Interviewer: A glycine sits among the leucines of this site, leaving a patch of bare helix backbone. What protein is it in?

Designer: A bacterial HTH arsR-type domain-containing protein, the target of a helical minibinder. The structures, and each swap's effect on binding, are computed rather than measured.

Interviewer: Here is the target: MKHEKVAESLAELGNTHRLAIFRFLVKAGHQGASVGEIQKYLEIPASTLSHHLSRMVKVGLIRQEKHSRTIVCIPEYKHLENLINFLQEECCVGISVEHFTAKSCGLYET

And the starting binder: PSIWEELEEVLRRIMQGDEEAIVEFFRLMAEAIEEAAENGDRERLREARDMLQEVFRFLFREPS

The two are predicted to dock like this:
Amino acid sequence: MKHEKVAESLAELGNTHRLAIFRFLVKAGHQGASVGEIQKYLEIPASTLSHHLSRMVKVGLIRQEKHSRTIVCIPEYKHLENLINFLQEECCVGISVEHFTAKSCGLYET
Amino acid sequence: PSIWEELEEVLRRIMQGDEEAIVEFFRLMAEAIEEAAENGDRERLREARDMLQEVFRFLFREPS
């Protein structure tokens, strides 16, 4: 992973709607949430939600799965781990530190 | 004030419950990481990692 990709991902969370979407999806857990459930929670226009979801997919913060007529959005927990681990590898060569995991922050359940 | 001084202030606001500060944190952190990485500033990259971990822990704690 390169620092430009790390910065891109974090910059996308610098938006009120996208941050709210991401927090909602993390609370939903590994199963994620449908686009309809997200829209109901945020109460924003469908086109606005679609735009934000597309940006989040592009940078790797979430992925989408199509289940019949429903699209389910799921957080990419591995991507979040990779963001933190990138910073650790760049900063702390030769220092023993615990790796960040999504589990240690409650981002997903075992 | 430097971007790092802004980040310190924003982090304090987050811990006090200022929701708008969270958005600002991610914007500033994105810029700070690019700067520190381009400059090879390992101390600043370590600080960025620590702040980001703290914010993620704060935002995403599992409810009881």

How do they meet?

Designer: The binder's second helix lies along target Ala7, Leu10 and that glycine, Gly14. Its third helix covers target Ile84, Leu87 and Gln88.

Interviewer: What happens on changing binder arginine 49 to alanine, glutamine 53 to arginine and phenylalanine 56 to leucine?

Designer: Predicted stability hardly changes, so the start remains the working design. Ala49 and Leu56 keep their predecessors' partners, while Arg53 trades contact with target Phe100 for a hydrogen bond to Gln88.

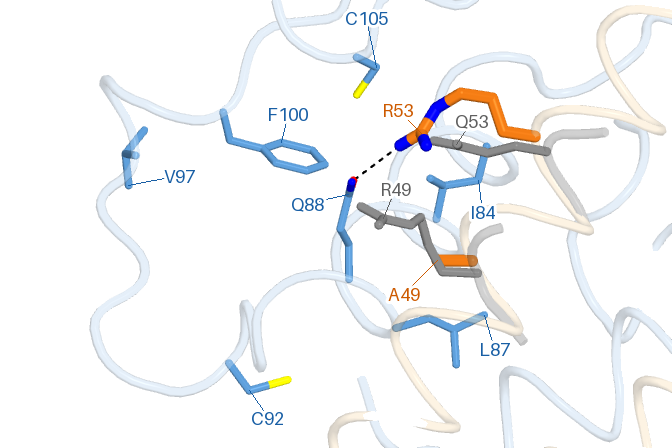
Arginine 49 to alanine and glutamine 53 to arginine, old side chains gray and new orange, with target residues including Ile84, Leu87 and Gln88 blue. These views use one predicted model apiece and draw its polar contacts as dashes; the text counts only contacts that most of the models share.

Interviewer: And glutamate 19 to asparagine, isoleucine 33 to methionine, glutamate 34 to arginine and phenylalanine 56 to glutamine?

Designer: This mutant is predicted to destabilize the complex greatly. Position 19's salt bridge to target Arg23 becomes a hydrogen bond, though Arg34 gains a bridge to target Glu4. Placing polar Gln56 against the target's greasy Leu80 and Ile84 may be costly.

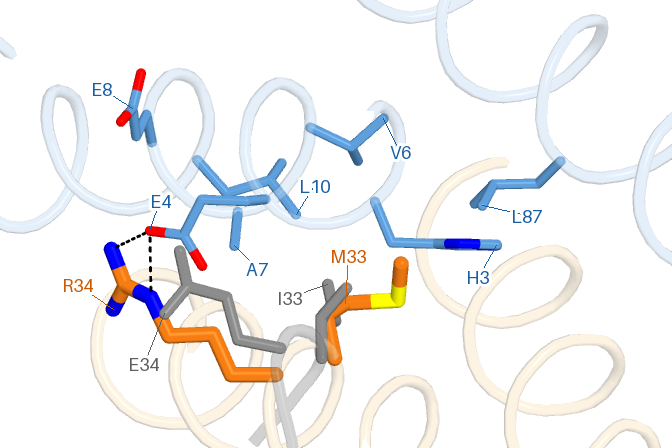
Isoleucine 33 to methionine and glutamate 34 to arginine, near target Glu4, Val6 and Ala7.

Interviewer: Phenylalanine 26 to asparagine, alanine 37 to serine and arginine 57 to phenylalanine?

Designer: Strong destabilization is predicted. Binder Phe26 nestles among target Leu10, Leu13 and Leu19. Asparagine retains only Leu13, and a hydrogen bond to its backbone probably cannot repay the lost hydrophobic burial.

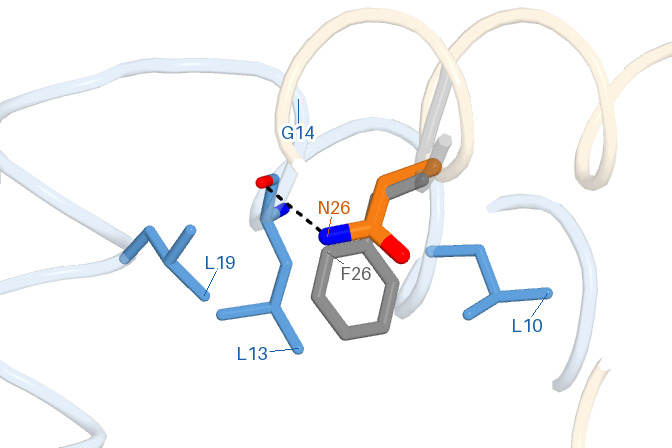
Phenylalanine 26 to asparagine, among target Leu10, Leu13 and Leu19.

Interviewer: Leucine 45 to methionine, leucine 52 to lysine, leucine 59 to isoleucine and glutamate 62 to tyrosine?

Designer: These are predicted to destabilize the complex severely. No reliable arrangement emerges, but binder Leu52 normally rests against target Leu10 and Ile84, where lysine would plausibly bury a charge.

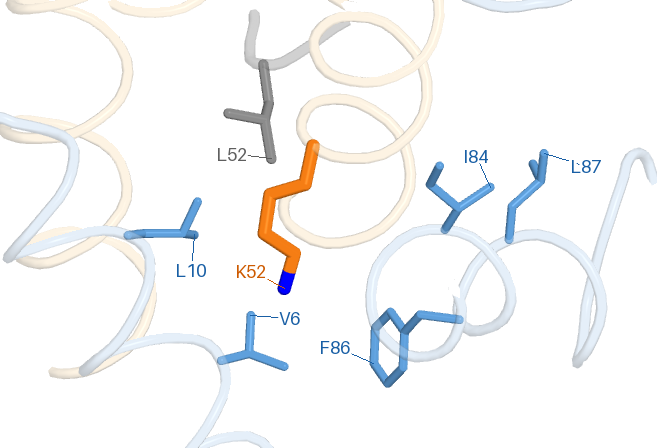
Leucine 52 to lysine, near target Leu10 and Ile84.

Interviewer: Phenylalanine 26 to leucine, leucine 45 to arginine, alanine 48 to valine and arginine 49 to serine?

Designer: Again, the modelled complex is greatly destabilized. Leu26 no longer reaches target Leu10, and binder positions 42, 45 and 46 all lose target Cys91. Either helix could be responsible.

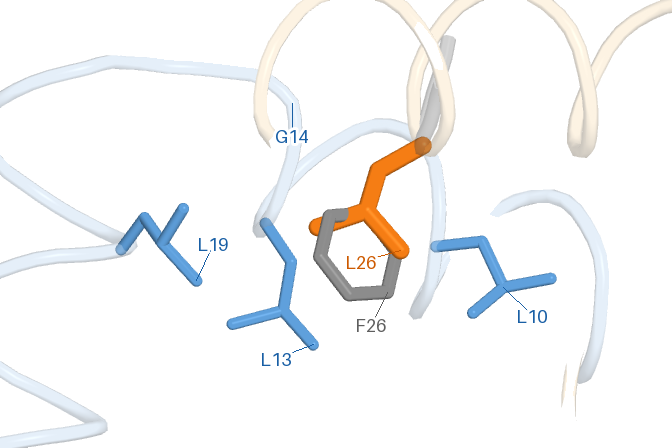
Phenylalanine 26 to leucine, beside target Leu10, Leu13 and Gly14.

Interviewer: What about valine 23 to leucine, alanine 30 to isoleucine and leucine 59 to phenylalanine?

Designer: They are predicted to destabilize the complex sharply, leaving the binder's placement uncertain. All three add bulk. Binder Val23 faces target Gly14, and Ala30 faces target Ala7, Leu10 and Ala11, so crowding is possible.

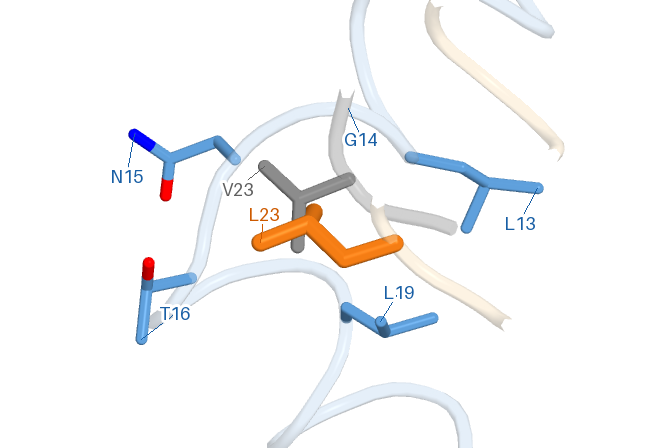
Valine 23 to leucine, beside target Gly14 and Asn15.

Interviewer: Alanine 30 to phenylalanine, leucine 45 to tryptophan, glutamine 53 to serine and phenylalanine 60 to aspartate?

Designer: The prediction is heavy destabilization, with no trustworthy structure to explain it. The large rings may not fit, and aspartate seems ill suited to target Phe22 and Val26.

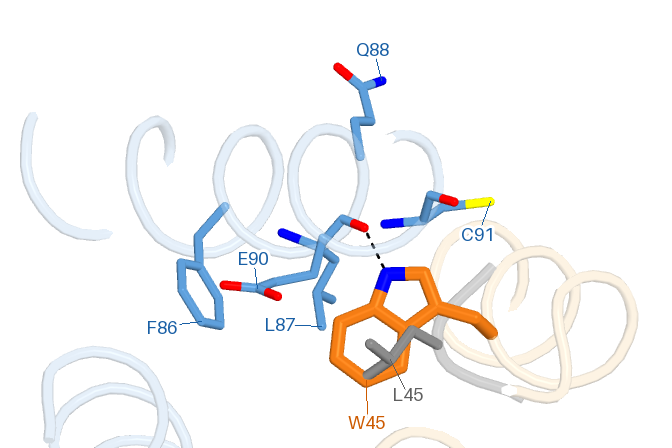
Leucine 45 to tryptophan, near target Glu90 and Cys91.

Interviewer: Arginine 27 to glutamine, alanine 30 to serine and leucine 59 to isoleucine?

Designer: Together they are predicted to stabilize the complex, and this becomes the working design. Gln27 hydrogen-bonds to the target backbone at Gly14. Ser30 does likewise at Ala7 while keeping alanine's contacts, and Ile59 still meets target Arg23. The new bonds plausibly help, though no swap is isolated.

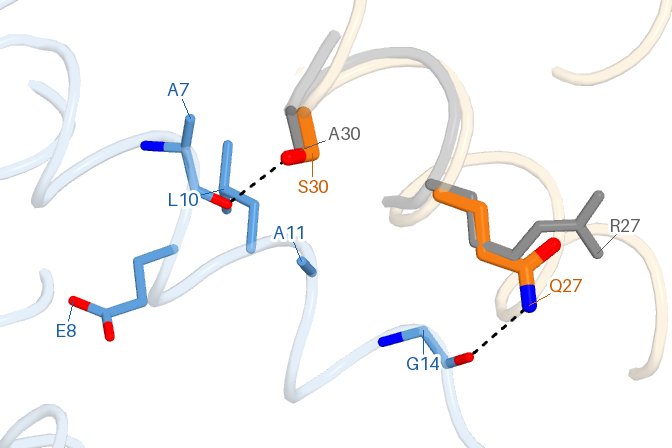
Alanine 30 to serine and arginine 27 to glutamine, along target Ala7, Ala11 and Gly14.

Interviewer: From there, methionine 29 to alanine, arginine 49 to glycine, phenylalanine 60 to isoleucine and glutamate 62 to asparagine?

Designer: This mutant is predicted to stabilize the complex further, so all four swaps carry forward. The binder shifts, with Ala29, Gly49 and Ile60 only grazing the target. Binder Asp50 and Gln53 gain hydrogen bonds to target Gln88, and Asn62's backbone bonds to target Arg23. Smaller side chains may permit this reseating.

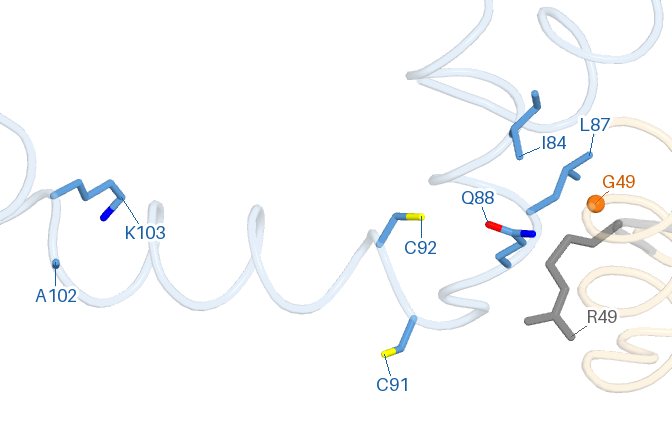
Arginine 49 to glycine, near target Ile84, Leu87 and Gln88.

Interviewer: Glutamate 19 to histidine, glutamate 34 to leucine and arginine 46 to lysine?

Designer: Computed stability stays level, and the working design stands. His19 replaces the salt bridge to target Arg23 with a hydrogen bond, Leu34 adds target Glu4, and Lys46 bonds backbone to backbone with target Leu87. Gains and losses may cancel.

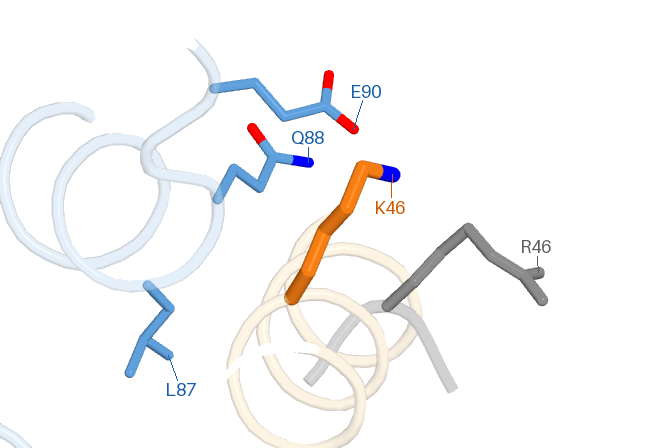
Arginine 46 to lysine, beside target Leu87 and Gln88.

Interviewer: Phenylalanine 26 to leucine, serine 30 to leucine, glutamate 43 to asparagine and arginine 46 to lysine?

Designer: That combination is predicted to destabilize the complex. Leu26 loses target Leu10 and Leu19, and Leu30 lacks the hydroxyl that bonds to target Ala7. Either loss could matter.

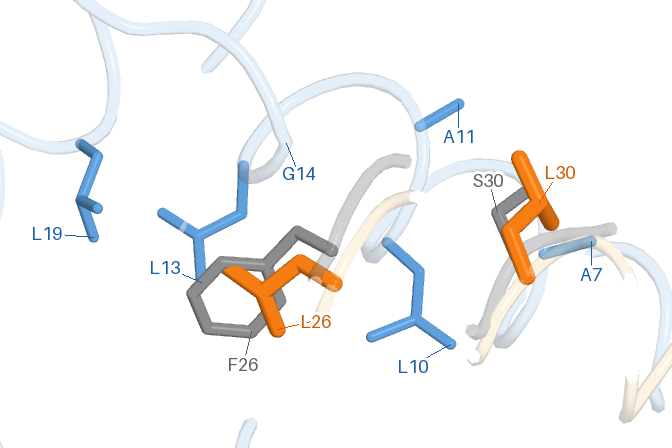
Phenylalanine 26 to leucine and serine 30 to leucine, facing target Ala7, Leu10 and Leu19.

Interviewer: Serine 30 to isoleucine, leucine 45 to threonine, proline 63 to glutamine and serine 64 to glutamate?

Designer: A large destabilization is expected. Ile30 loses target Ala7 altogether, Thr45 moves from target His3 to Leu87, and Asn62's bond to target Arg23 disappears. A branched side chain may sit poorly so close to the target helix at position 30.

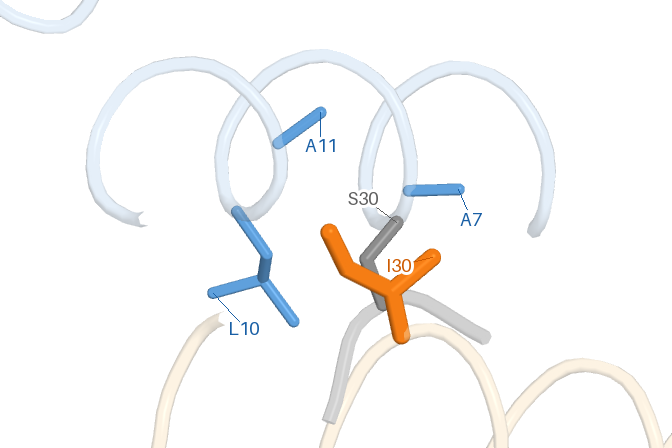
Serine 30 to isoleucine, facing target Ala7, Leu10 and Ala11.

Interviewer: Phenylalanine 26 to valine, arginine 42 to histidine, asparagine 62 to tyrosine and serine 64 to tryptophan?

Designer: These swaps are predicted to destabilize the complex. Val26 falls short of target Leu19, and binder Phe56 loses target Leu10 and Phe22. The new aromatics in the tail reach target Glu81, apparently without compensating.

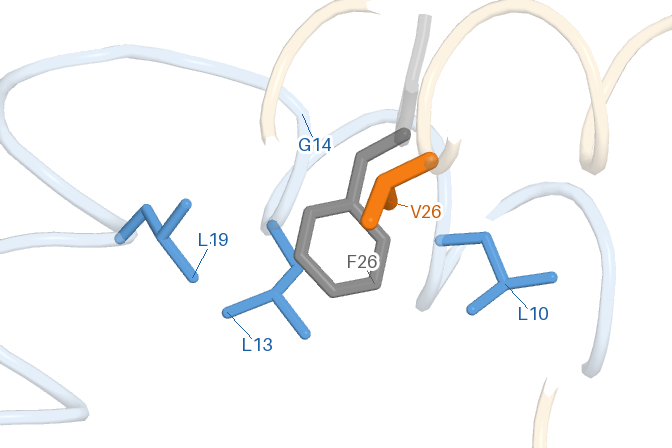
Phenylalanine 26 to valine, among target Leu10, Leu13 and Leu19.

Interviewer: Glutamate 19 to glutamine, glutamate 43 to lysine, arginine 46 to tyrosine and glutamine 53 to glutamate?

Designer: The predicted effect is neutral, so none is kept. Gln19 hydrogen-bonds to target Arg23, suggesting the salt bridge is dispensable. Tyr46 and Glu53 preserve the contacts with target Gln88.

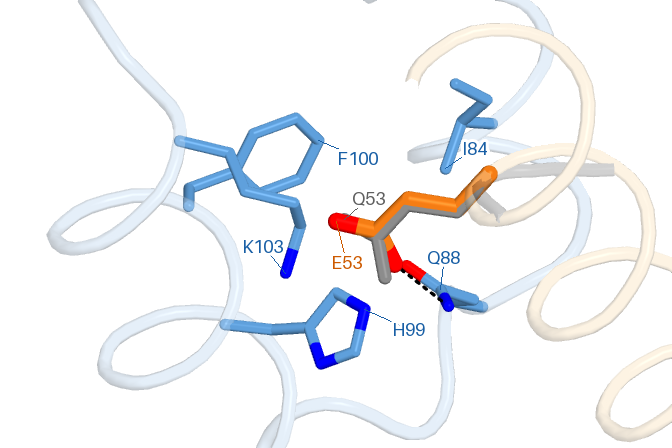
Glutamine 53 to glutamate, near target Ile84 and Gln88, with the old binder overlaid on the new pose.

Interviewer: Glutamate 34 to leucine, glycine 49 to alanine and glutamine 53 to arginine?

Designer: The modelled complex is about as stable as before, and the working design is unchanged. Leu34 adds target Glu4, Ala49 settles against target Leu87 and Gln88, and Arg53 adds a bond to target Asn85. The contacts don't explain why nothing is gained.

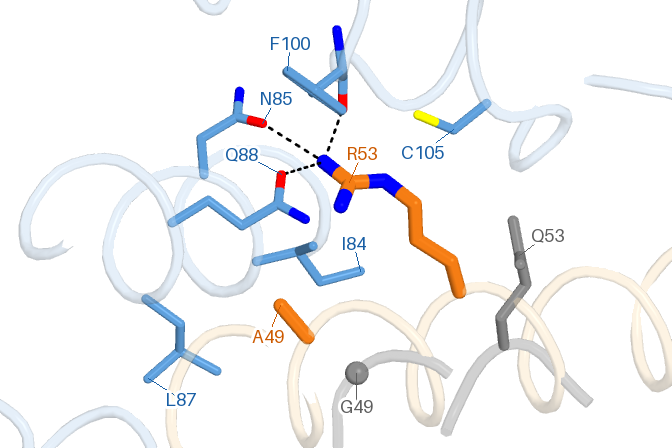
Glutamine 53 to arginine and glycine 49 to alanine, beside target Asn85, Leu87 and Gln88.

Interviewer: Phenylalanine 26 to isoleucine, isoleucine 33 to valine, glutamate 43 to methionine and alanine 48 to methionine?

Designer: Stability is predicted to hold roughly steady, and these are not adopted. Ile26 reaches all three target leucines that phenylalanine does, so coverage may matter more than aromaticity. Met48's firmer contact with target Leu87 could also compensate.

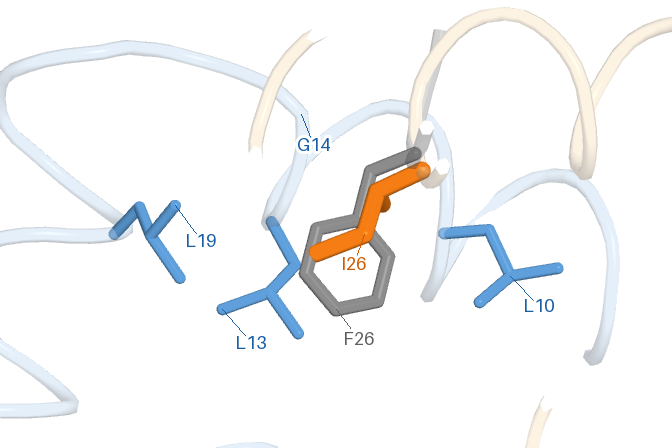
Phenylalanine 26 to isoleucine, among target Leu10, Leu13 and Leu19.

Interviewer: Which design comes out best?

Designer: The one carrying Gln27, Ala29, Ser30, Gly49, Ile59, Ile60 and Asn62. Its interface is confidently modelled, and its complex is predicted to be far more stable than the starting one: PSIWEELEEVLRRIMQGDEEAIVEFFQLASEAIEEAAENGDRERLREAGDMLQEVFRFIIRNPS

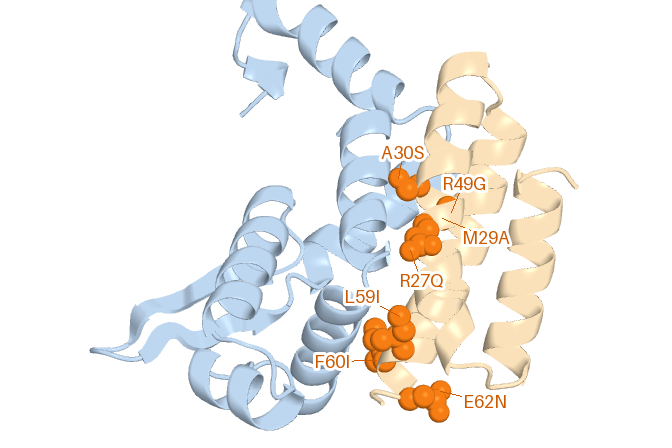
The final complex, target pale blue and binder pale orange, with side chains that differ from the start as orange spheres.

Interviewer: So what does this target want?

Designer: The predictions favor a hydrophobic center: phenylalanine, or perhaps isoleucine, at binder position 26 spanning target Leu10, Leu13 and Leu19, with binder Leu52 and Phe56 alongside. Around it they favor hydrogen bonds, from Gln27 and a small Ser30 to the target backbone, from Asp50 and Gln53 to target Gln88, and from position 19 and Asn62's backbone to target Arg23.

They disfavor bulk at binder position 30, polar side chains at 26, 52 or 56, and replacing Leu45. Every mutant combines several swaps, so each of these preferences is an inference.